User: An exposed tryptophan sits beside the active-site cysteines of thioredoxin. What does a minibinder need to hold the surface around it?

Thioredoxin, the target: MALQFTDSNFQDTALAGGVAVVDFWAEWCGPCRLIGPIIDELSTTYDGKAKIGKVNVDENPEVSLKYGIRSIPTVLIIKDGEVVDKQVGVTTKAALQAKIEAHL

Starting binder: SEEEERREEIAEYRKNFPELTDEELDIFVDQLERYREHFRRRLGRGAKHGYYNDDEAAEDPILRRIYEKMRRKLLQ

In silico complex, binder last:
């Protein structure tokens, strides 16, 4: 299943090199629940190829502020510690997968 | 522009969720705009109003049907 990224572990996980996929969400965000299962599926598909996980923005304000997250859901693709792609809003598994594949 | 951005967003959702009617898309995008405003206020200075309750949206029959259609499409 998807990783849980936090203010305390983000540097050592999402930013540790390679490709990371980061889903920003909150409990009160209905549309975020549409994306969550897709992120879980992709985490399984890309196990060993990319670190795919979620940031709860209510519990982890530092990561959210660092990346200027102004709306949720937002998915960032980070490669070797730098943001290389972004998806704002609800989209399909295929669209997210295409973005991941473009940066692997 | 905000109007152009909304039009583009509706077009993208229409493409991905063809079962939604134009009215349903307008309702859904209106809800997204409220979520964005809530999020900005929560991260902005001093704003704590507009606590957006997803349970309220789920109790709305129209929104509930919209989400069911979208969930079904995404899980295919």
């Amino acid at each position: 299943m998807a990783l849980q990224f936090t203010d305390s572990n983000f540097q050592d996980t999402a930013l540790a090199g390679g490709v990371a996929v980061v889903d920003f969400w909150a409990e009160w965000c209905g549309p975020c629940r549409l994306i969550g299962p897709i992120i879980d599926e992709l985490s399984t598909t890309y196990d060993g190829k990319a670190k795919i996980g979620k940031v709860n923005v209510d519990e982890n304000p530092e990561v959210s502020l660092k990346y200027g997250i102004r709306s949720i859901p937002t998915v960032l693709i980070i490669k070797d510690g730098e943001v290389v792609d972004k998806q704002v809003g609800v989209t399909t598994k295929a669209a997210l997968q295409a973005k991941i594949e473009a940066h692997l | 522009s905000e109007e152009e951005e909304r039009r583009e967003e509706i077009a993208e959702y229409r493409k991905n969720f063809p079962e939604l009617t134009d009215e349903e898309l307008d309702i859904f995008v209106d809800q997204l705009e409220r979520y964005r405003e809530h999020f900005r206020r929560r991260l902005g200075r001093g704003a704590k109003h507009g606590y957006y309750n997803d349970d309220e949206a789920a109790e709305d029959p129209i929104l509930r049907r919209i989400y069911e259609k979208m969930r079904r499409k995404l899980l295919q």

Advisor: Every structure and outcome here is computed, with no experiment behind it. That tryptophan, target W28, meets binder Y35, H38, F39 and R42 on helix 2. Binder Y13 and F17 cover target V90, while binder helix 4 lies against target L34 and I38.

User: Binder Y13, in helix 1, rests on target V90 and hydrogen-bonds to its backbone. Would Y13→V be expected to bind less well?

Advisor: Yes, weaker binding is predicted. The mutant cannot be placed reliably, perhaps because valine is too short to reach across.

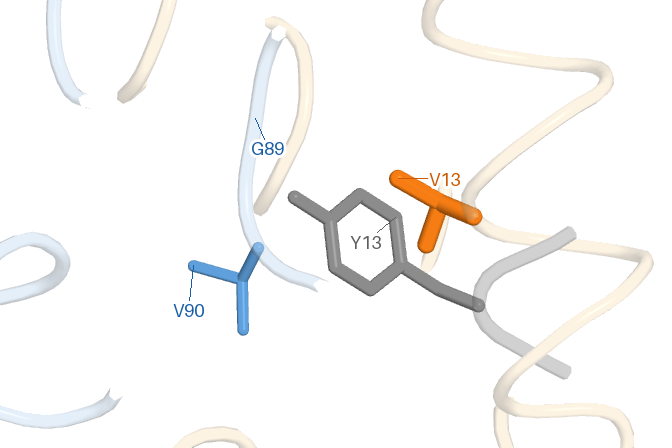
Y13→V near target G89 and V90, with the old side chain gray, the new one orange and target residues blue. Dashes in these pictures mark polar contacts in a single prediction; a bond that most other predictions lack is treated as absent in the text.

User: Binder F39 nestles among target W28, V57 and I69 through I72, and binder loop residue Y52 grazes W28. What do Y13→E, F39→R and Y52→H together do to affinity?

Advisor: They lower predicted affinity. No dependable arrangement emerges. Putting charges on largely nonpolar patches is a plausible cost, though the three effects cannot be separated.

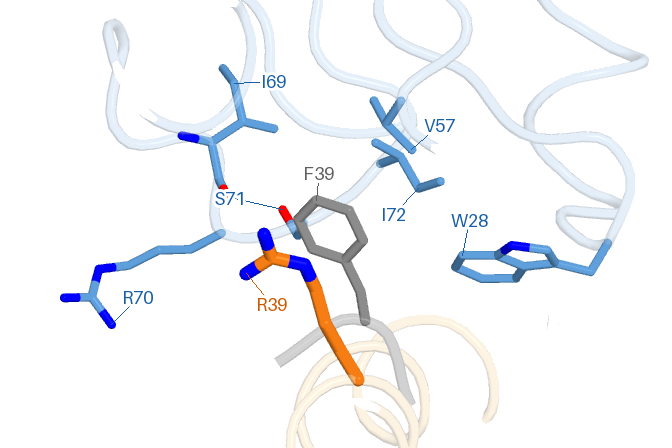
F39→R laid onto the earlier pose, with target W28, V57 and I69 through I72.

User: Binder A58, in helix 3, has no steady partner. Could A58→R give a tighter hold?

Advisor: Yes, a tighter hold is predicted, making this the running best. Yet the arginine sits near the likewise positive target R33, and binder Y67 leaves target L34. These contacts do not explain the gain.

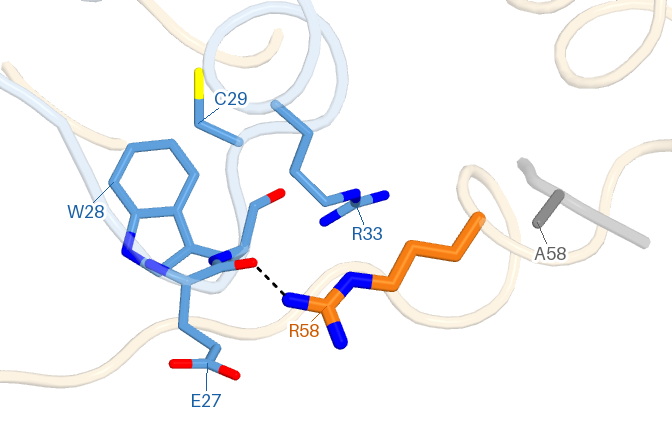
A58→R with target E27, W28, C29 and R33.

User: Binder L74, in helix 4, touches target L34, I38 and T92. My colleague expects L74→V to bind more poorly. Is that so?

Advisor: No, it is predicted to bind more strongly, and it is kept. Valine retains target I38, and its backbone hydrogen-bonds to that of target K93. Binder A47 gains a backbone bond to target D58, binder D54 forms a salt bridge with target R33, and binder Y67 regains target L34. The smaller side chain may let the helix settle closer.

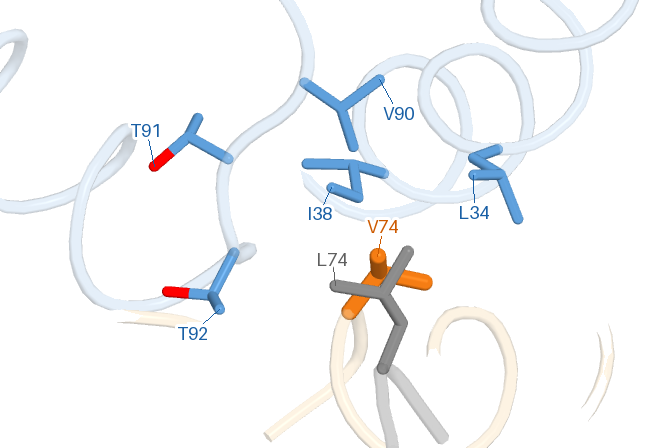
L74→V with target L34, I38 and V90 through T92.

User: Binder F17, in the loop after helix 1, lies against target V90. Would F17→V be expected to bind less well?

Advisor: Yes, far weaker binding is predicted. The binder finds no convincing position, suggesting that valine cannot cover the patch as the ring does.

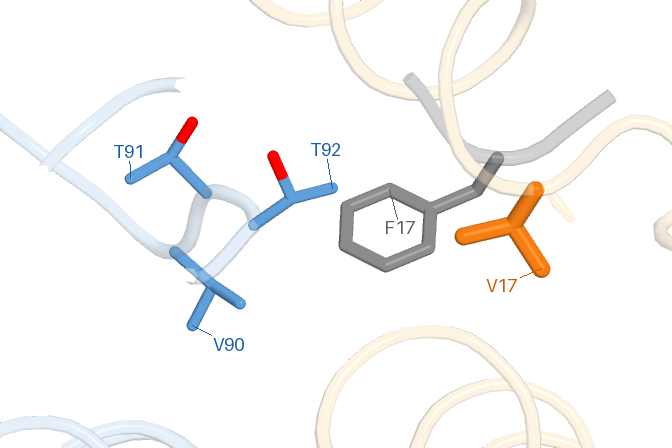
F17→V with target V90, T91 and T92.

User: Binder V74 touches target I38 and bonds to the backbone of target K93. What does V74→F do to affinity?

Advisor: It lowers predicted affinity sharply, leaving the docking uncertain. Valine beats both leucine and phenylalanine here, so space is probably limited.

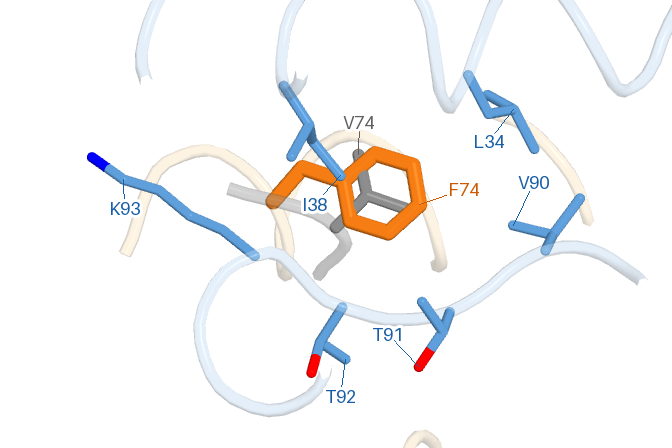
V74→F with target L34, I38, T92 and K93.

User: Binder F17 covers target V90, while binder H38 and F39 both meet target W28. Could F17→G, H38→L and F39→Y tighten the hold?

Advisor: No, the modelled hold is much looser, with no trustworthy placement. Losing the ring at 17 is a suspect, given F17→V, but this mutant isolates nothing.

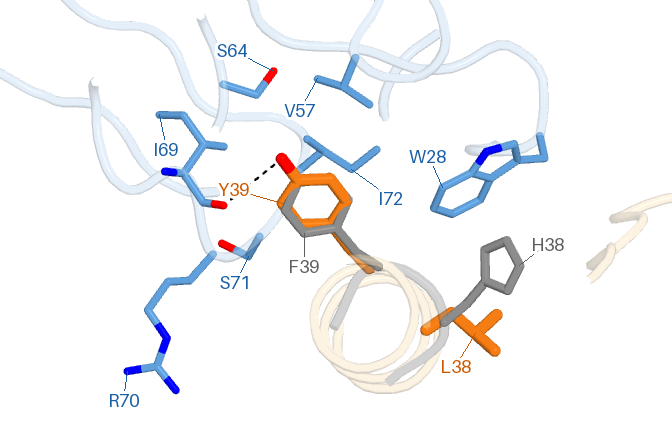
F39→Y and H38→L with target W28, V57, S64 and I69 through I72.

User: Binder Y13 holds target V90, binder R42 touches target W28 and pairs with target D58, and binder R71 brushes target L34. Is my colleague right to expect poorer binding from Y13→I, R42→W and R71→I?

Advisor: Yes, predicted binding is far poorer. The isoleucines contact target V90 and L34, and tryptophan meets target V57, D58 and P61, hydrogen-bonding to D58. The lost salt bridge and the lost hydrogen bonds from binder Y13 and A47 may outweigh that packing.

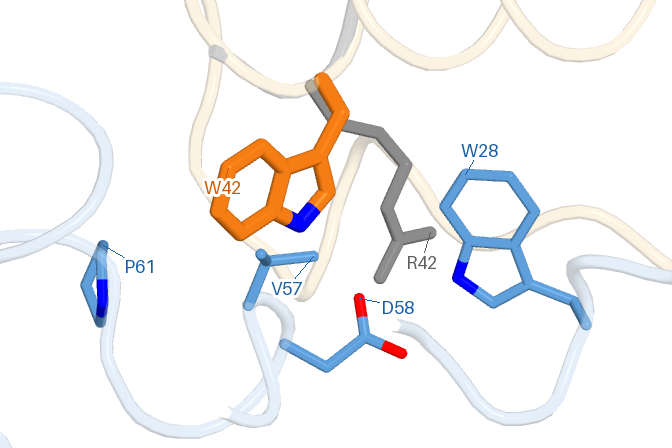
R42→W with target W28, V57, D58 and P61.

User: Back at binder F17 on target V90, is weaker binding expected from F17→L?

Advisor: Yes, much weaker binding is predicted, and the complex is poorly defined. With both valine and leucine falling short, the ring's size or flatness seems to matter beyond hydrophobicity.

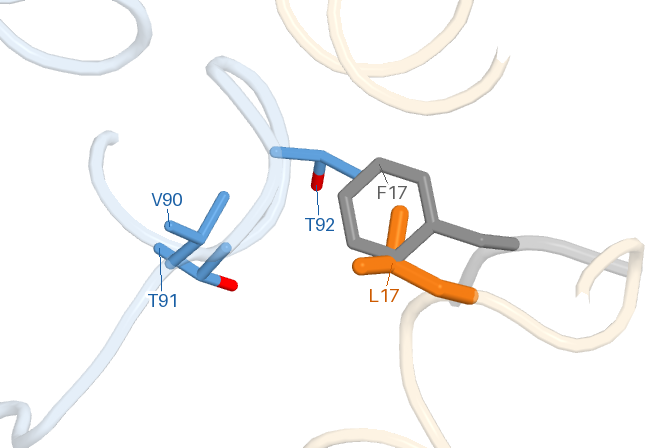
F17→L with target V90, T91 and T92.

User: Binder F28 skims target P31 and V90, binder R36 touches target S71, and binder L75 lies on target P37, I38 and E41. What do F28→L, R36→E and L75→F do to affinity?

Advisor: They greatly lower computed affinity. The new residues keep similar partners, but binder F39, A47 and Y67 lose contacts with target I72, D58 and L34, respectively. New contacts appear along binder helix 1, so the whole binder may shift unfavorably.

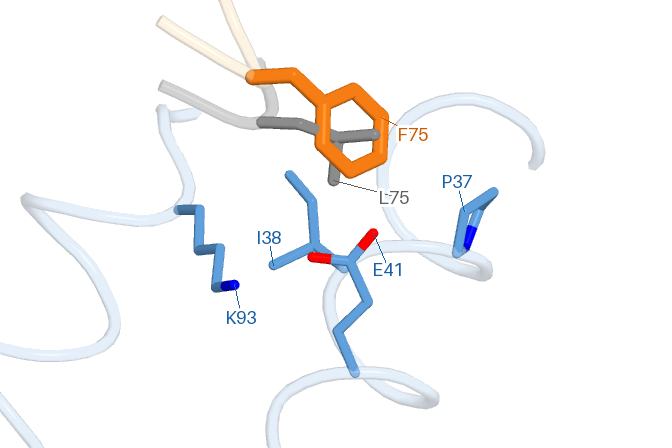
L75→F with target P37, I38, E41 and K93.

User: Binder E12 has no steady contact. Binder Y35 spans target W28 through P31, bonding to the G30 backbone, and binder F39 sits between target W28 and the I69 loop. Could E12→Q, Y35→I and F39→Y give a tighter hold?

Advisor: Yes, the predicted hold is tighter, and all three carry forward. Binder Q12 stays free, and binder I35 touches only target P31. Binder Y39 gives up target I72 but hydrogen-bonds to the target I69 backbone, while binder Y52 bonds to the target W28 backbone. Those bonds may contribute, though no single mutation can take the credit.

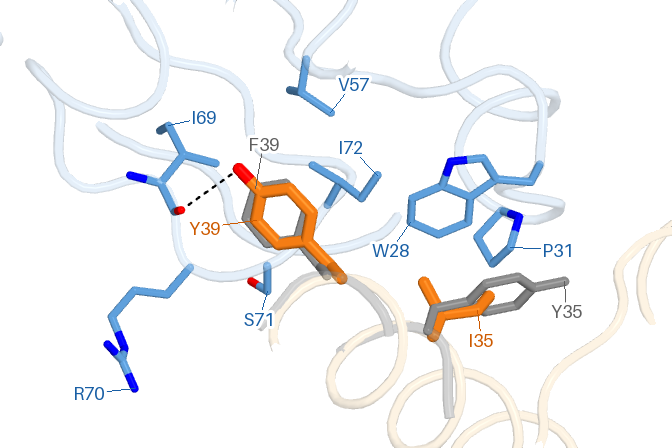
F39→Y and Y35→I with target W28, P31, V57 and I69 through I72.

User: Binder Y39 now contacts target W28, V57 and I69 through S71. My colleague thinks Y39→E binds more poorly. Does it?

Advisor: Yes, far more poorly in the prediction. Glutamate keeps only target W28, and binder R42 loses target W28 and D58. This partly nonpolar pocket probably suits a ring better than a charge.

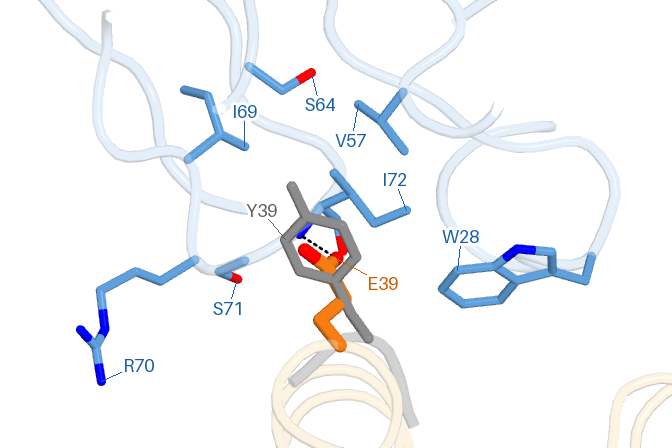
Y39→E with target W28, V57, S64 and I69 through I72.

User: Binder R58 sits near the positive target R33. Would R58→V be expected to bind less well than the running best?

Advisor: Yes, far weaker binding is predicted. Valine finds no lasting partner, binder D54 loses its salt bridge to target R33, and binder Y52 loses its bond to target W28. Arginine beats both alanine and valine, perhaps by supporting this part of the binder indirectly.

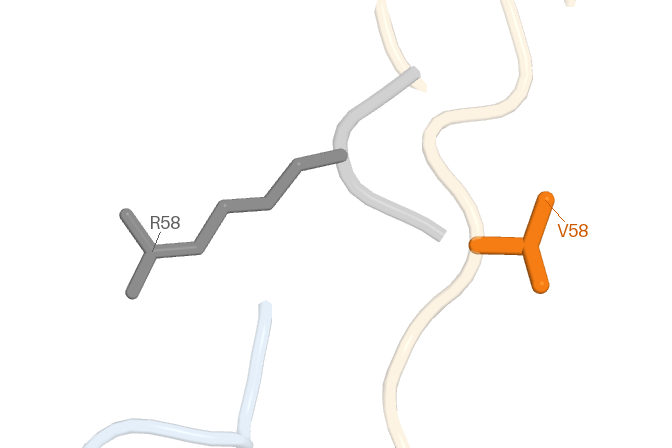
R58→V, with the old binder laid onto the new pose and no target residue close enough to draw.

User: Binder Y13 bonds to target V90, binder R40 lies near target R70, and binder L75 now only grazes target I38, E41 and K93. What do Y13→F, R40→L and L75→M do to affinity?

Advisor: Nothing meaningful: predicted affinity holds steady, and the running best stands. Phenylalanine touches target G89 and V90 without the hydrogen bond, leucine rests on target R70, and methionine meets target P37, I38 and E41. Gains and losses may cancel.

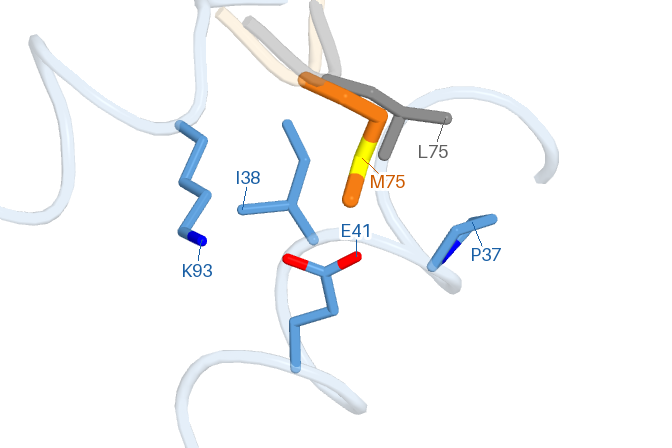
L75→M with target P37, I38, E41 and K93.

User: Binder Y52 leans on target W28 and bonds to its backbone. Could Y52→E tighten the hold?

Advisor: No, a far looser hold is expected. Glutamate makes no steady contact, so losing both the ring's packing and its hydrogen bond is the likely cost.

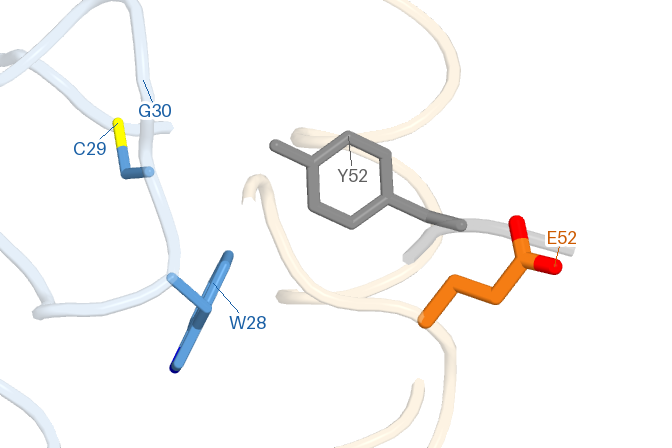
Y52→E with target W28, C29 and G30.

User: Binder D54, in helix 3, touches target W28 and pairs with target R33. Does D54→E bind more poorly, as my colleague suspects?

Advisor: Yes, predicted binding is poorer. Glutamate keeps both contacts, but binder Y52 no longer nestles against target W28. The extra length may disturb that neighbor.

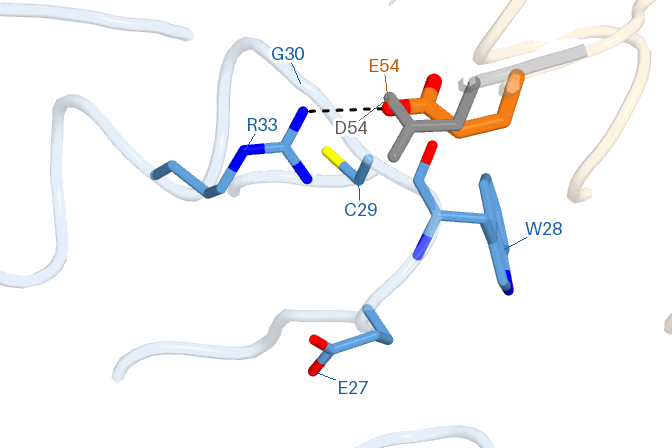
D54→E with target E27 through G30 and R33.

User: Binder F28, in helix 2, only skims target P31 and V90. Is weaker binding expected from F28→V?

Advisor: Yes, weaker binding is predicted. Valine has no steady partner, and binder Y67 loses target G30, although the binder's tail gains contacts. Even a lightly touching ring may fill useful space.

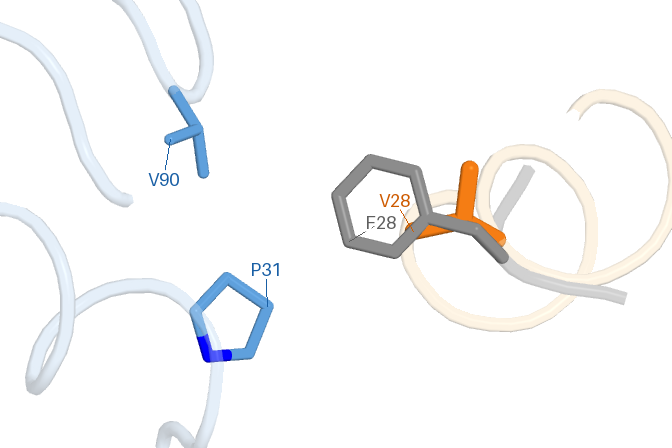
F28→V with target P31 and V90.

User: Binder R40, in helix 2, puts its positive charge near target R70. What does R40→L alone do to affinity?

Advisor: It raises predicted affinity and is kept. Leucine lies against target R70, plausibly replacing repulsion with packing, while binder F28 and L75 settle onto target P31 and I38, respectively. This suggests that Y13→F, L75→M or both offset its benefit in the earlier mutant.

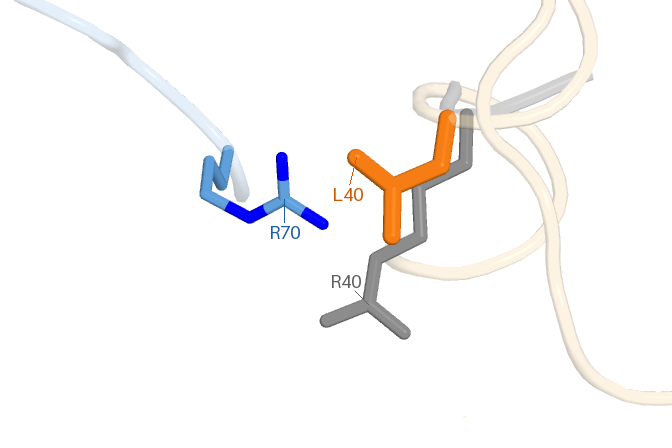
R40→L with target R70.

User: Which design comes out best overall?

Advisor: The one carrying E12→Q, Y35→I, F39→Y, R40→L, A58→R and L74→V. Its interface is modelled confidently, and its predicted binding is far better than that of the starting binder.

Its sequence: SEEEERREEIAQYRKNFPELTDEELDIFVDQLERIREHYLRRLGRGAKHGYYNDDEAREDPILRRIYEKMRRKVLQ

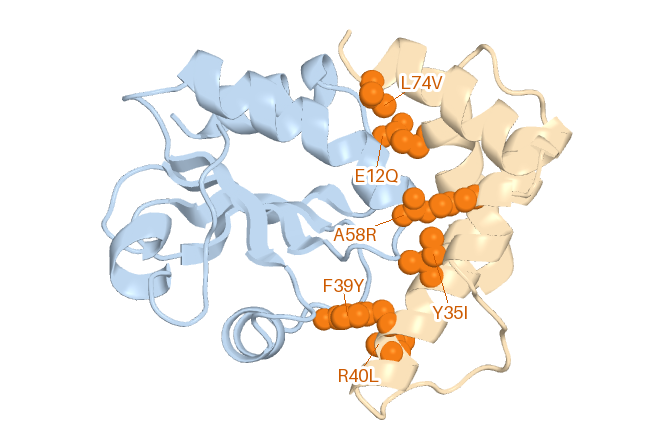
The whole final complex, with the target pale blue, the binder pale orange and side chains that differ from the start as orange spheres.

User: So what does this target want from a binder?

Advisor: The predictions favor aromatic rings on two patches. Around target W28, they favor binder Y39 and Y52, each combining packing with a hydrogen bond to the target backbone. At target V90, they favor binder Y13 and F17, with binder F28 reaching toward target P31.

The favored design flanks target W28 with salt bridges, from binder R42 to target D58 and from binder D54 to target R33, where aspartate does better than glutamate. It has a compact valine at binder 74, leucine at 40 against target R70, and arginine at 58, whose benefit the contacts leave unexplained.

The predictions disfavor aliphatic replacements for the binder's rings at 13, 17 and 28, charges at 39 or 52, and bulk at 74.